# Designing a nanobody against a Hyphobacterium transcriptional regulator

The target is a helix-turn-helix transcriptional regulator from Hyphobacterium.

Target sequence: MTPDFLLTPKQAARYLNLAEISLAKWRVDGTGPEYFKLGRAVRYRVDSLDAWLEERLQRSTSETRPANR

Starting nanobody, numbered sequentially: QVQLQESGGGLVQAGGSLRLSCAASERNPNIKVVGWFRQGPGKEREFAAAISLAFDITYYADSVKGRFTISRDNDKNTVYLQMNSLKPDDTAVYYCAASLVFGEDKLGDESVYHYWGQGTQVTVSS

Co-folded model of the target and the binder:
């Protein structure tokens, strides 16, 4: 179990370089990064944000790593 | 697309120092981590050091801890690797790499990194 960095929606938006309103819309639509609630507070784990980013990046990244030398 | 360029490699006597630079072609606010990997003669490429730009945290492989220091210069889109107390075993091609995710427990995994430089040779003579 890795330690969680727990981010507020504002912090998560900054991490993703996205508008906070985009995260809010995605929470309603169920299409954004995973989140959870502590009472009424929404929180995002950094590893959930990373997983969401990785899913979005796999089709747009075509570069390969340099071969071992 | 971000292009990374390493510089500062060369030949140095054991005990000496070098500073490597990794310059990005342009600022990319989505870069979360910059790391350094190295590949010595006849060895697999291995993790050396990384800096999280999102959280300002530095990470080092045990083999370089205390001797290498990673730092950044946001104004120039440049990350530095200061290498002190160099040993012949530090001889390698050094690559900088950048990741669009934090990847904390996987920073030593090359697959986490999305952009790579071409490498710079560091040779440490006895």
């Amino acid at each position: 179990m890795t330690p969680d960095f727990l981010l507020t929606p504002k912090q998560a938006a900054r991490y993703l370089n996205l508008a906070e309103i985009s995260l809010a819309k995605w929470r309603v639509d169920g299409t954004g990064p995973e989140y959870f609630k502590l009472g009424r507070a929404v929180r995002y784990r950094v590893d959930s944000l990373d997983a969401w980013l990785e899913e979005r990046l796999q089709r747009s990244t075509s570069e390969t790593r340099p071969a071992n030398r | 697309q971000v292009q990374l360029q390493e510089s500062g490699g060369g030949l140095v006597q054991a005990g000496g120092s070098l500073r490597l630079s990794c310059a990005a072609s342009e600022r990319n606010p989505n870069i979360k981590v910059v790391g350094w990997f190295r590949q010595g003669p006849g060895k697999e490429r291995e993790f050396a050091a990384a800096i999280s730009l999102a959280f300002d945290i530095t990470y080092y492989a045990d083999s370089v801890k205390g001797r290498f220091t990673i730092s950044r210069d946001n104004d120039k889109n440049t990350v530095y690797l200061q290498m002190n107390s160099l040993k012949p075993d530090d001889t390698a091609v050094y690559y900088c790499a950048a990741s669009l995710v934090f990847g904390e427990d996987k920073l030593g995994d090359e697959s986490v990194y999305h952009y790579w430089g071409q490498g710079t040779q560091v040779t440490v003579s006895s």

All structures here are computed models, and the binding outcomes drawn from them are predictions rather than measurements.

1. The first trial puts Lys32Ile and Glu110Trp into the nanobody, and the calculation strongly disfavors the pair. Lys32, in CDR1, lies against the target's Tyr15 and hydrogen-bonds to its backbone, while Glu110, in CDR3, has no stable partner. The variant cannot be docked reliably. Isoleucine's inability to form that side-chain bond is a plausible cause, though either mutation could contribute.

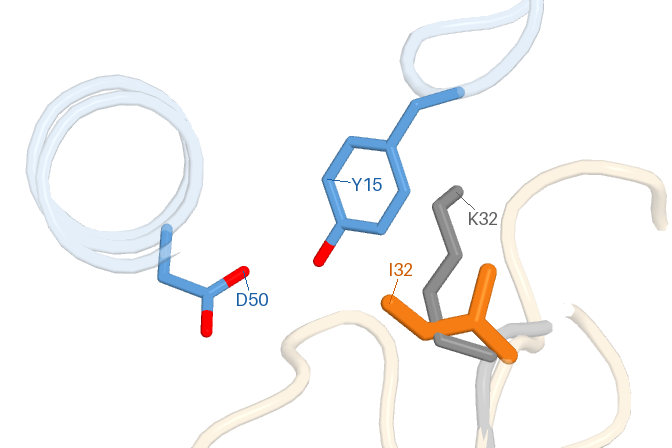
Lys32Ile, overlaid on the parent's pose near target Tyr15 and Asp50, with the old side chain gray, the new one orange and target residues blue. The close-ups each come from a single predicted structure, whose polar contacts are dashed; the text goes by what most predictions agree on, which may be fewer bonds.

2. Pro29Ala with Gly103Arg scores above the starting design. In CDR1, alanine only grazes the target's Asn17, where proline rested against it. In CDR3, Gly103 offered just a backbone hydrogen bond to the target's Asp50, whereas arginine lies along Asp50 and forms a salt bridge with Glu54. A positive charge beside this acidic helix is the likelier source of the gain, but both mutations enter the parent sequence, the best design so far.

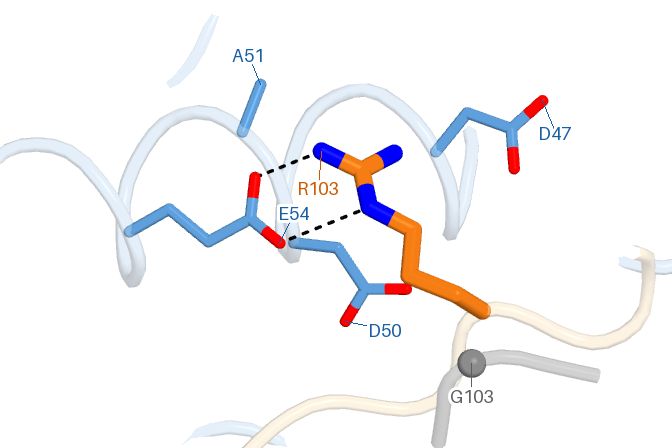
Gly103Arg beside target Asp47, Asp50, Ala51 and Glu54.

3. Phe55Trp together with Leu100Ser is expected to hurt considerably. Phe55, in CDR2, sits against a hydrophobic patch formed by the target's Phe5, Tyr15 and Val46, and Leu100, in CDR3, meets the target's Leu57. No dependable binding mode emerges for the variant. Tryptophan may crowd the first site, and small, polar serine may leave the second uncovered.

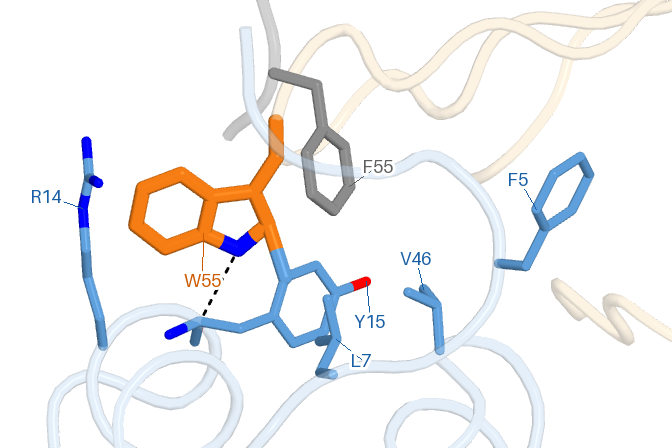
Phe55Trp among target Phe5, Leu7, Arg14, Tyr15 and Val46.

4. Combining Asn30Arg, Leu100Trp and Arg103Trp gives a design that scores far below the parent sequence and has no credible placement on the target. Asn30, in CDR1, only brushes the target's Leu16 and Asn17, but the other mutations replace the leucine at target Leu57 and the arginine paired with target Glu54. Two bulky rings and a lost salt bridge could each matter.

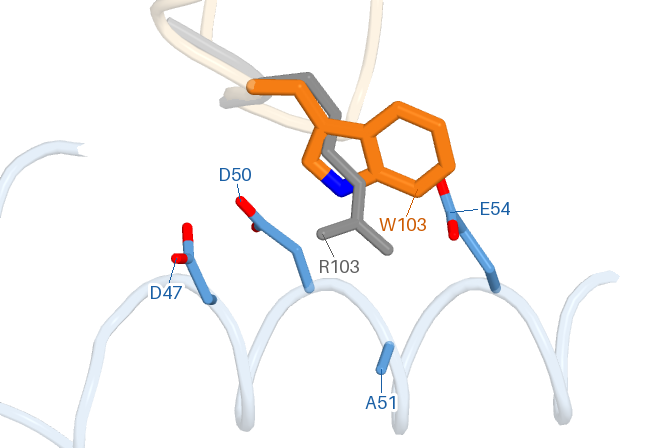
Arg103Trp, overlaid on the parent's pose, with target Asp47, Asp50, Ala51 and Glu54.

5. The single CDR3 mutation Val112Arg is favored by the calculation. Valine makes no lasting contact with the target, while the longer, positively charged arginine reaches its Glu54 and forms a salt bridge. This suggests that the acidic helix can use more positive charge than the nanobody's Arg103 alone supplies. Arg112 joins the parent sequence.

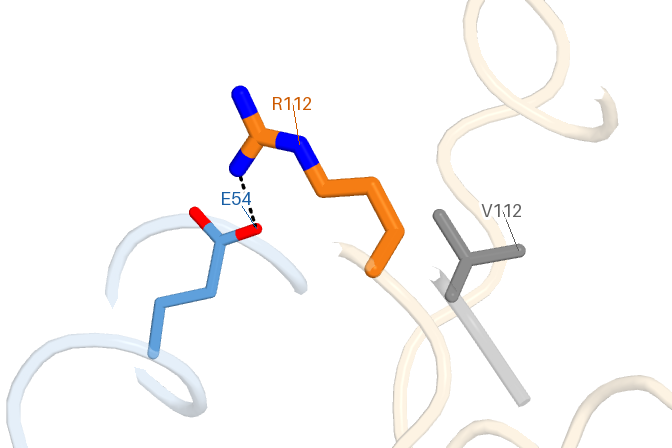
Val112Arg and target Glu54.

6. Arg103Gly, Ser111Gly and His114Tyr, all in CDR3, together score below the parent sequence. Gly103 keeps the backbone hydrogen bond to the target's Asp50 but gives up the side-chain contact there and the salt bridge to Glu54. Tyr114 trades histidine's contact with target Leu57 for a hydrogen bond to Thr61, and position 111 still just skims target Arg65. The lost contacts apparently outweigh the new bond.

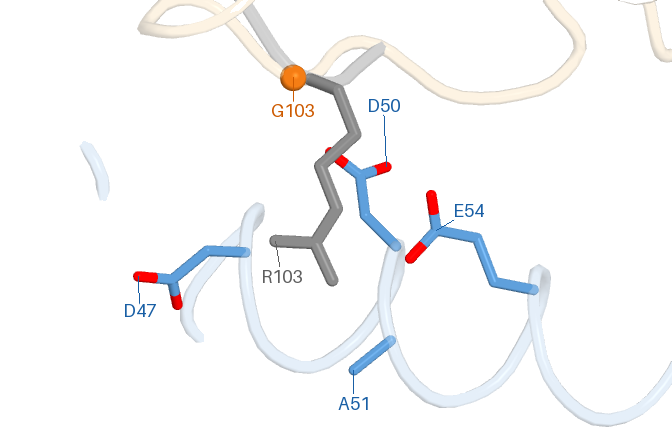
Arg103Gly next to target Asp47, Asp50, Ala51 and Glu54.

7. The next trial brings Ala54Val, Arg103His and Glu104Tyr, a set heavily disfavored by the calculation. Val54, in CDR2, touches the target's Tyr15 as alanine did, but the neighboring Phe55 loses its own contact with that ring. His103 retains the backbone bond to target Asp50, yet as a mostly neutral residue it offers Glu54 a hydrogen bond in place of a salt bridge. Position 104 switches from target Met1 to Phe5. Weaker charge pairing and disturbed aromatic packing may share the blame.

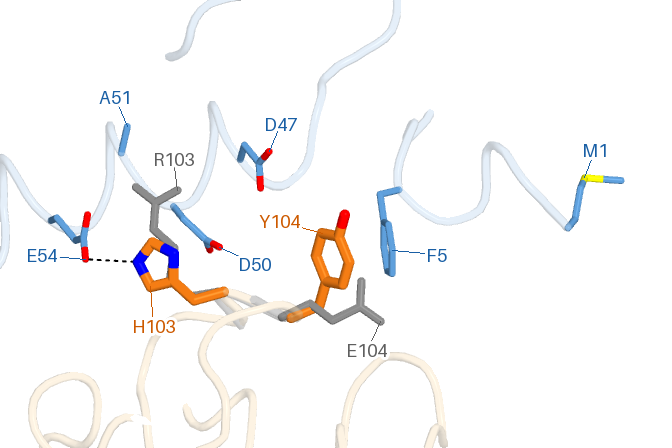
Arg103His and Glu104Tyr with target Met1, Phe5, Asp47, Asp50, Ala51 and Glu54.

8. Three CDR3 mutations, Glu104Trp, Asp105Glu and Ser111Tyr, are together expected to help. Trp104 rests on the target's Thr2, where glutamate met Met1. Glu105 now grazes Thr2 too, and Tyr111 loses serine's faint contact with target Arg65. Elsewhere, Arg103 gains a salt bridge to target Asp47, while Arg112 loses its bridge to Glu54 and the nanobody's Ile57 leaves target Phe5. Removing a negative charge beside Arg103 may help it engage the acidic helix, but no mutation is tested alone. All three pass into the parent sequence.

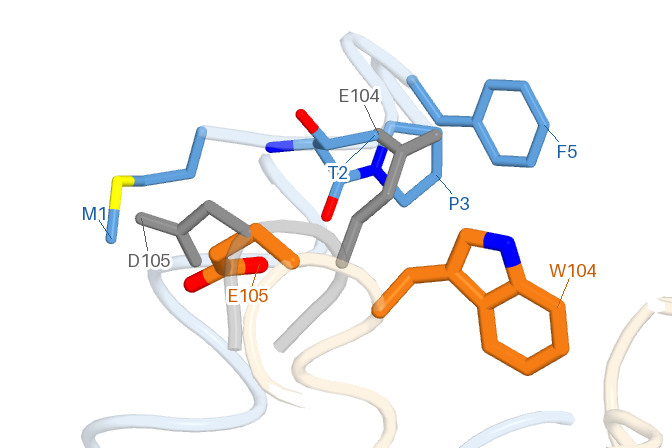
Glu104Trp and Asp105Glu near target Met1, Thr2, Pro3 and Phe5.

9. With Arg103Asn, Glu105Thr and Tyr113Gln, the design scores well below the parent sequence, and its position on the target becomes uncertain. Glu105 has only a marginal contact with target Thr2, and Tyr113 has no consistent one. Suspicion therefore falls mainly on position 103, where short, neutral asparagine cannot replace the salt bridges to target Asp47 and Glu54.

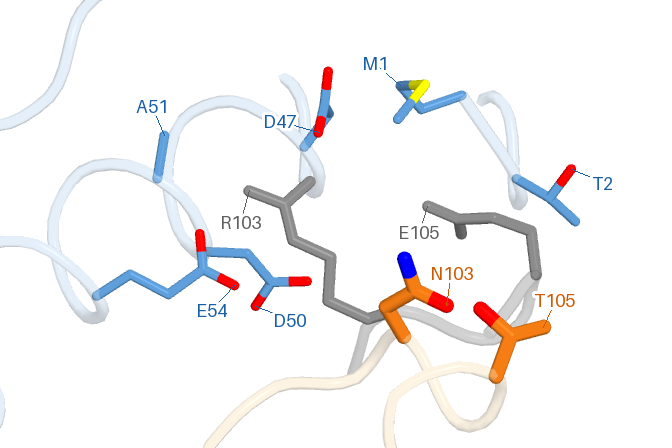
Arg103Asn and Glu105Thr, overlaid on the parent's pose, with target Met1, Thr2, Asp47, Asp50, Ala51 and Glu54.

10. Phe55Trp, this time alone, is strongly disfavored by the calculation. Phenylalanine fits against the target's Phe5, Tyr15 and Val46, whereas the tryptophan variant finds no trustworthy binding mode. Both residues are aromatic, so the patch probably selects for size and shape. This mutation could by itself account for the result of trial 3, which leaves the effect of Leu100Ser unknown.

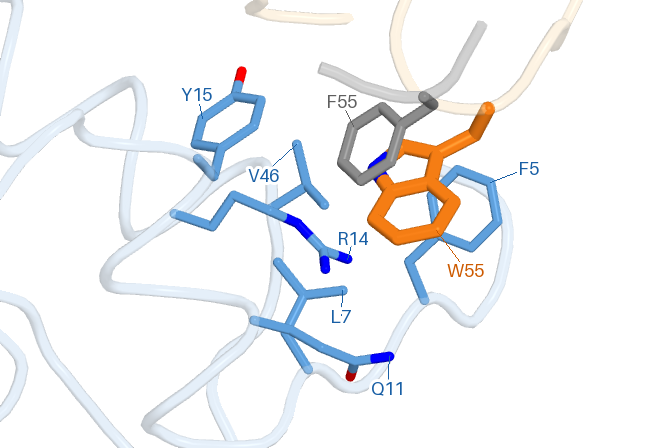
Phe55Trp surrounded by target Phe5, Leu7, Gln11, Arg14, Tyr15 and Val46.

11. On its own, Arg103Leu is expected to hurt badly, and no reliable complex is obtained. Arginine pairs with the target's Asp47 and Glu54 while lying along Asp50, and leucine can do nothing for those charges. Since designs with glycine here still dock, lost salt bridges may be only part of the explanation. A branched hydrophobic group among carboxylates probably carries its own cost.

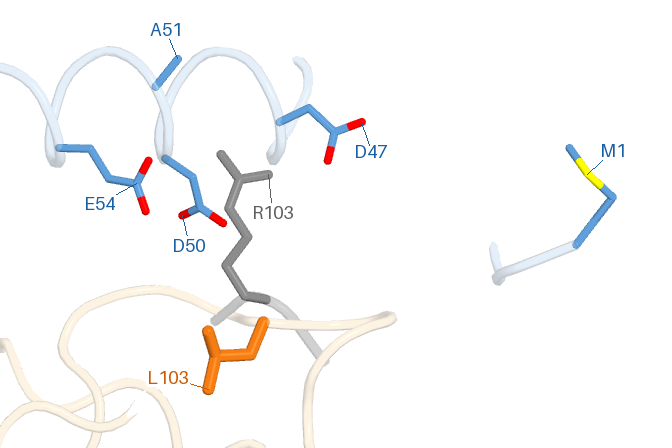
Arg103Leu with target Met1, Asp47, Asp50, Ala51 and Glu54.

12. Lys32Gly paired with Glu110Leu scores far below the parent sequence. Glycine removes the side chain that leans on the target's Tyr15 and bonds to its backbone, and the model no longer settles on a convincing arrangement. Glu110 has no regular target contact, making lysine the likelier loss, although, as in trial 1, both positions change at once.

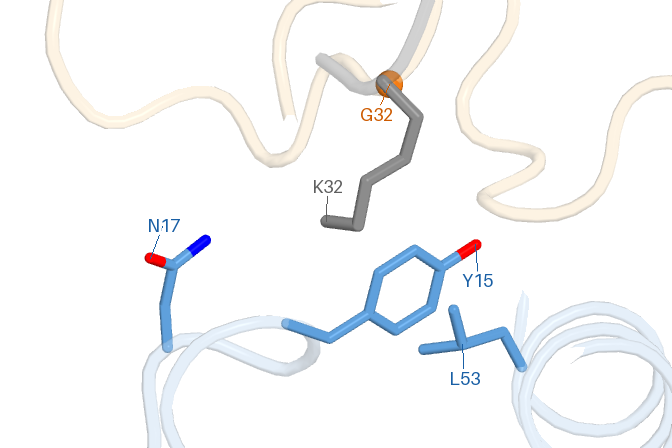
Lys32Gly, overlaid on the parent's pose, near target Tyr15, Asn17 and Leu53.

13. Lys32Arg, which preserves the positive charge, is sharply disfavored by the calculation. Arginine keeps lysine's interactions with the target's Tyr15, adds a hydrogen bond to the Leu16 backbone and touches Leu53. However, the nanobody shifts on the target, and its Trp104 moves from target Thr2 to Met1. The added contacts do not explain the result; perhaps the larger guanidinium group fits only by displacing the rest of the interface.

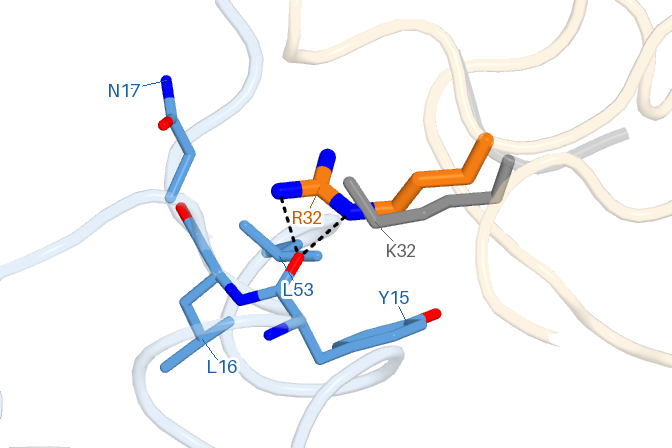
Lys32Arg beside target Tyr15, Leu16, Asn17 and Leu53.

14. Asn30His and Ala54Met are jointly expected to hurt a great deal, and the variant has no well-defined place on the target. Asn30 lies at the fringe of the target's Leu16 and Asn17, while Ala54 sits directly against its Tyr15. Methionine may be too large there, which would agree with the valine in trial 7, but neither replacement is tested alone.

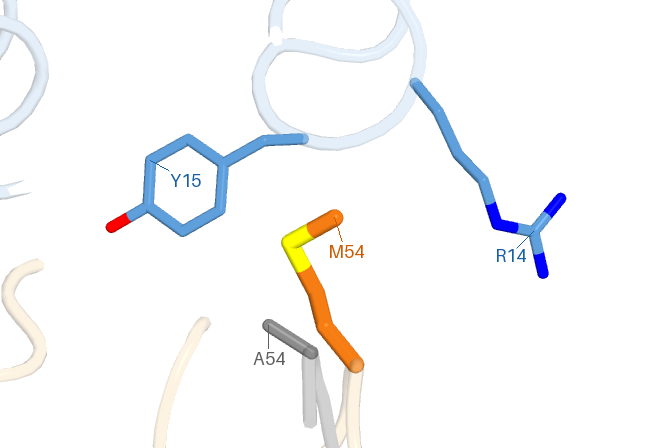
Ala54Met, overlaid on the parent's pose, next to target Arg14 and Tyr15.

15. The combination of Arg103His and Glu105Asp scores much below the parent sequence. Histidine keeps the backbone bond to the target's Asp50 and hydrogen-bonds to Glu54, but the salt bridges to Asp47 and Glu54 disappear. Asp105 loses glutamate's light touch on target Thr2. Elsewhere, the nanobody's Trp104 gains target Phe5 and its Tyr95 bonds to target Arg69, while its Arg45 comes close to the like-charged target Arg65. Earlier parents tolerate Asp105, so histidine is the more probable cause.

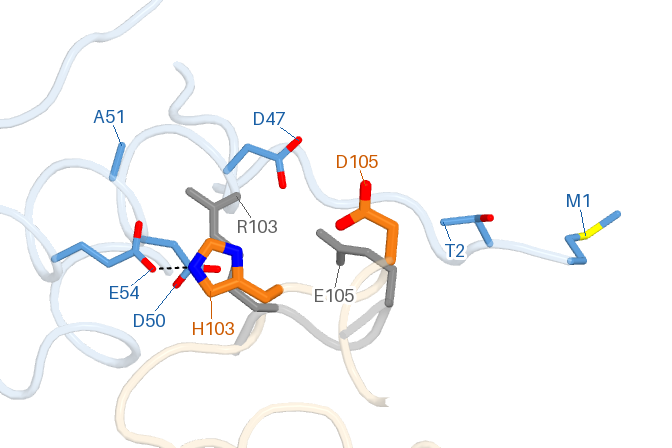
Arg103His and Glu105Asp with target Met1, Thr2, Asp47, Asp50, Ala51 and Glu54.

16. Val101Leu with Glu110Asp, both in CDR3, is disfavored by the calculation. Leucine keeps valine's contacts with the target's Asp50 and Leu53 and extends to Glu54, while Asp110 comes just within reach of target Arg65. Meanwhile, Arg103 loses its bridge to target Asp47 and its packing against Asp50, and Trp104 leaves target Thr2. The longer side chain at 101 may push the loop off more valuable contacts.

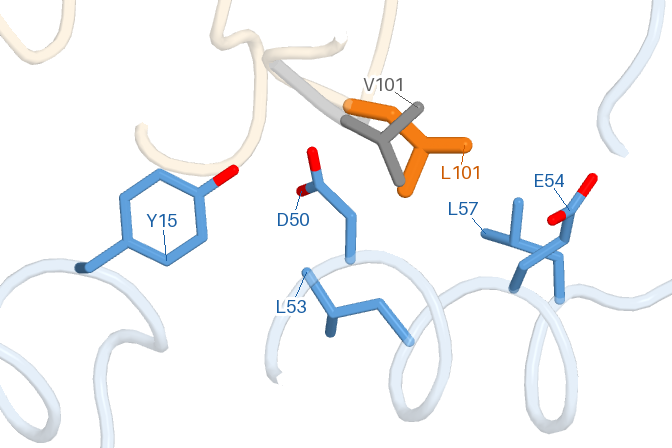
Val101Leu among target Tyr15, Asp50, Leu53, Glu54 and Leu57.

The best design is the parent sequence from trial 8, carrying Pro29Ala, Gly103Arg, Glu104Trp, Asp105Glu, Ser111Tyr and Val112Arg. It scores far above the starting nanobody, with moderate confidence in its modeled interface.

Final sequence: QVQLQESGGGLVQAGGSLRLSCAASERNANIKVVGWFRQGPGKEREFAAAISLAFDITYYADSVKGRFTISRDNDKNTVYLQMNSLKPDDTAVYYCAASLVFRWEKLGDEYRYHYWGQGTQVTVSS

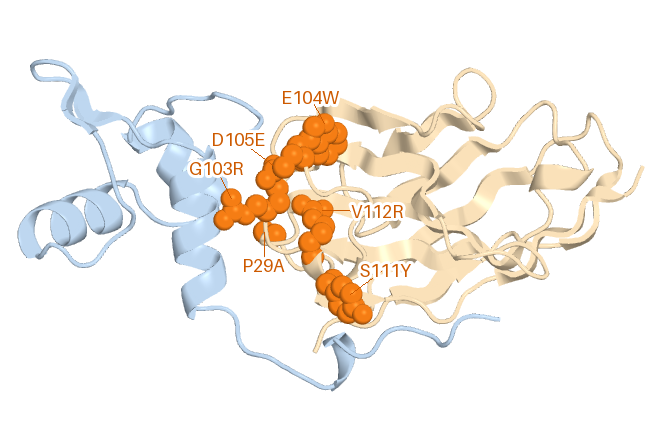
The whole final complex, with the target pale blue, the nanobody pale orange and the side chains that differ from the start as orange spheres.

Against this target, the predictions favor a binder that pairs positive charge with the acidic helix bearing Asp47, Asp50 and Glu54. Arginine at nanobody position 103 does this best among the residues tried. Arg112 also helps when introduced, although its salt bridge is absent from the final model.

Around the target's Tyr15, the predictions favor an exact fit: lysine at nanobody position 32 to bond to the backbone, phenylalanine at 55 for the hydrophobic patch, and probably a small residue at 54. The nanobody's Phe102, never varied, covers target Pro3, Tyr15 and Val46, and its backbone bonds to Tyr15 and Asp50. The preferred design also keeps Val101 against target Leu53, Leu100 and His114 against Leu57, and Trp104 against Thr2, though none of these is tested in isolation.

The calculations argue against neutral or hydrophobic replacements for Arg103 and against enlarging Lys32 or Phe55, even with similar chemistry. An added contact appears to be of little use when it disturbs those already in place.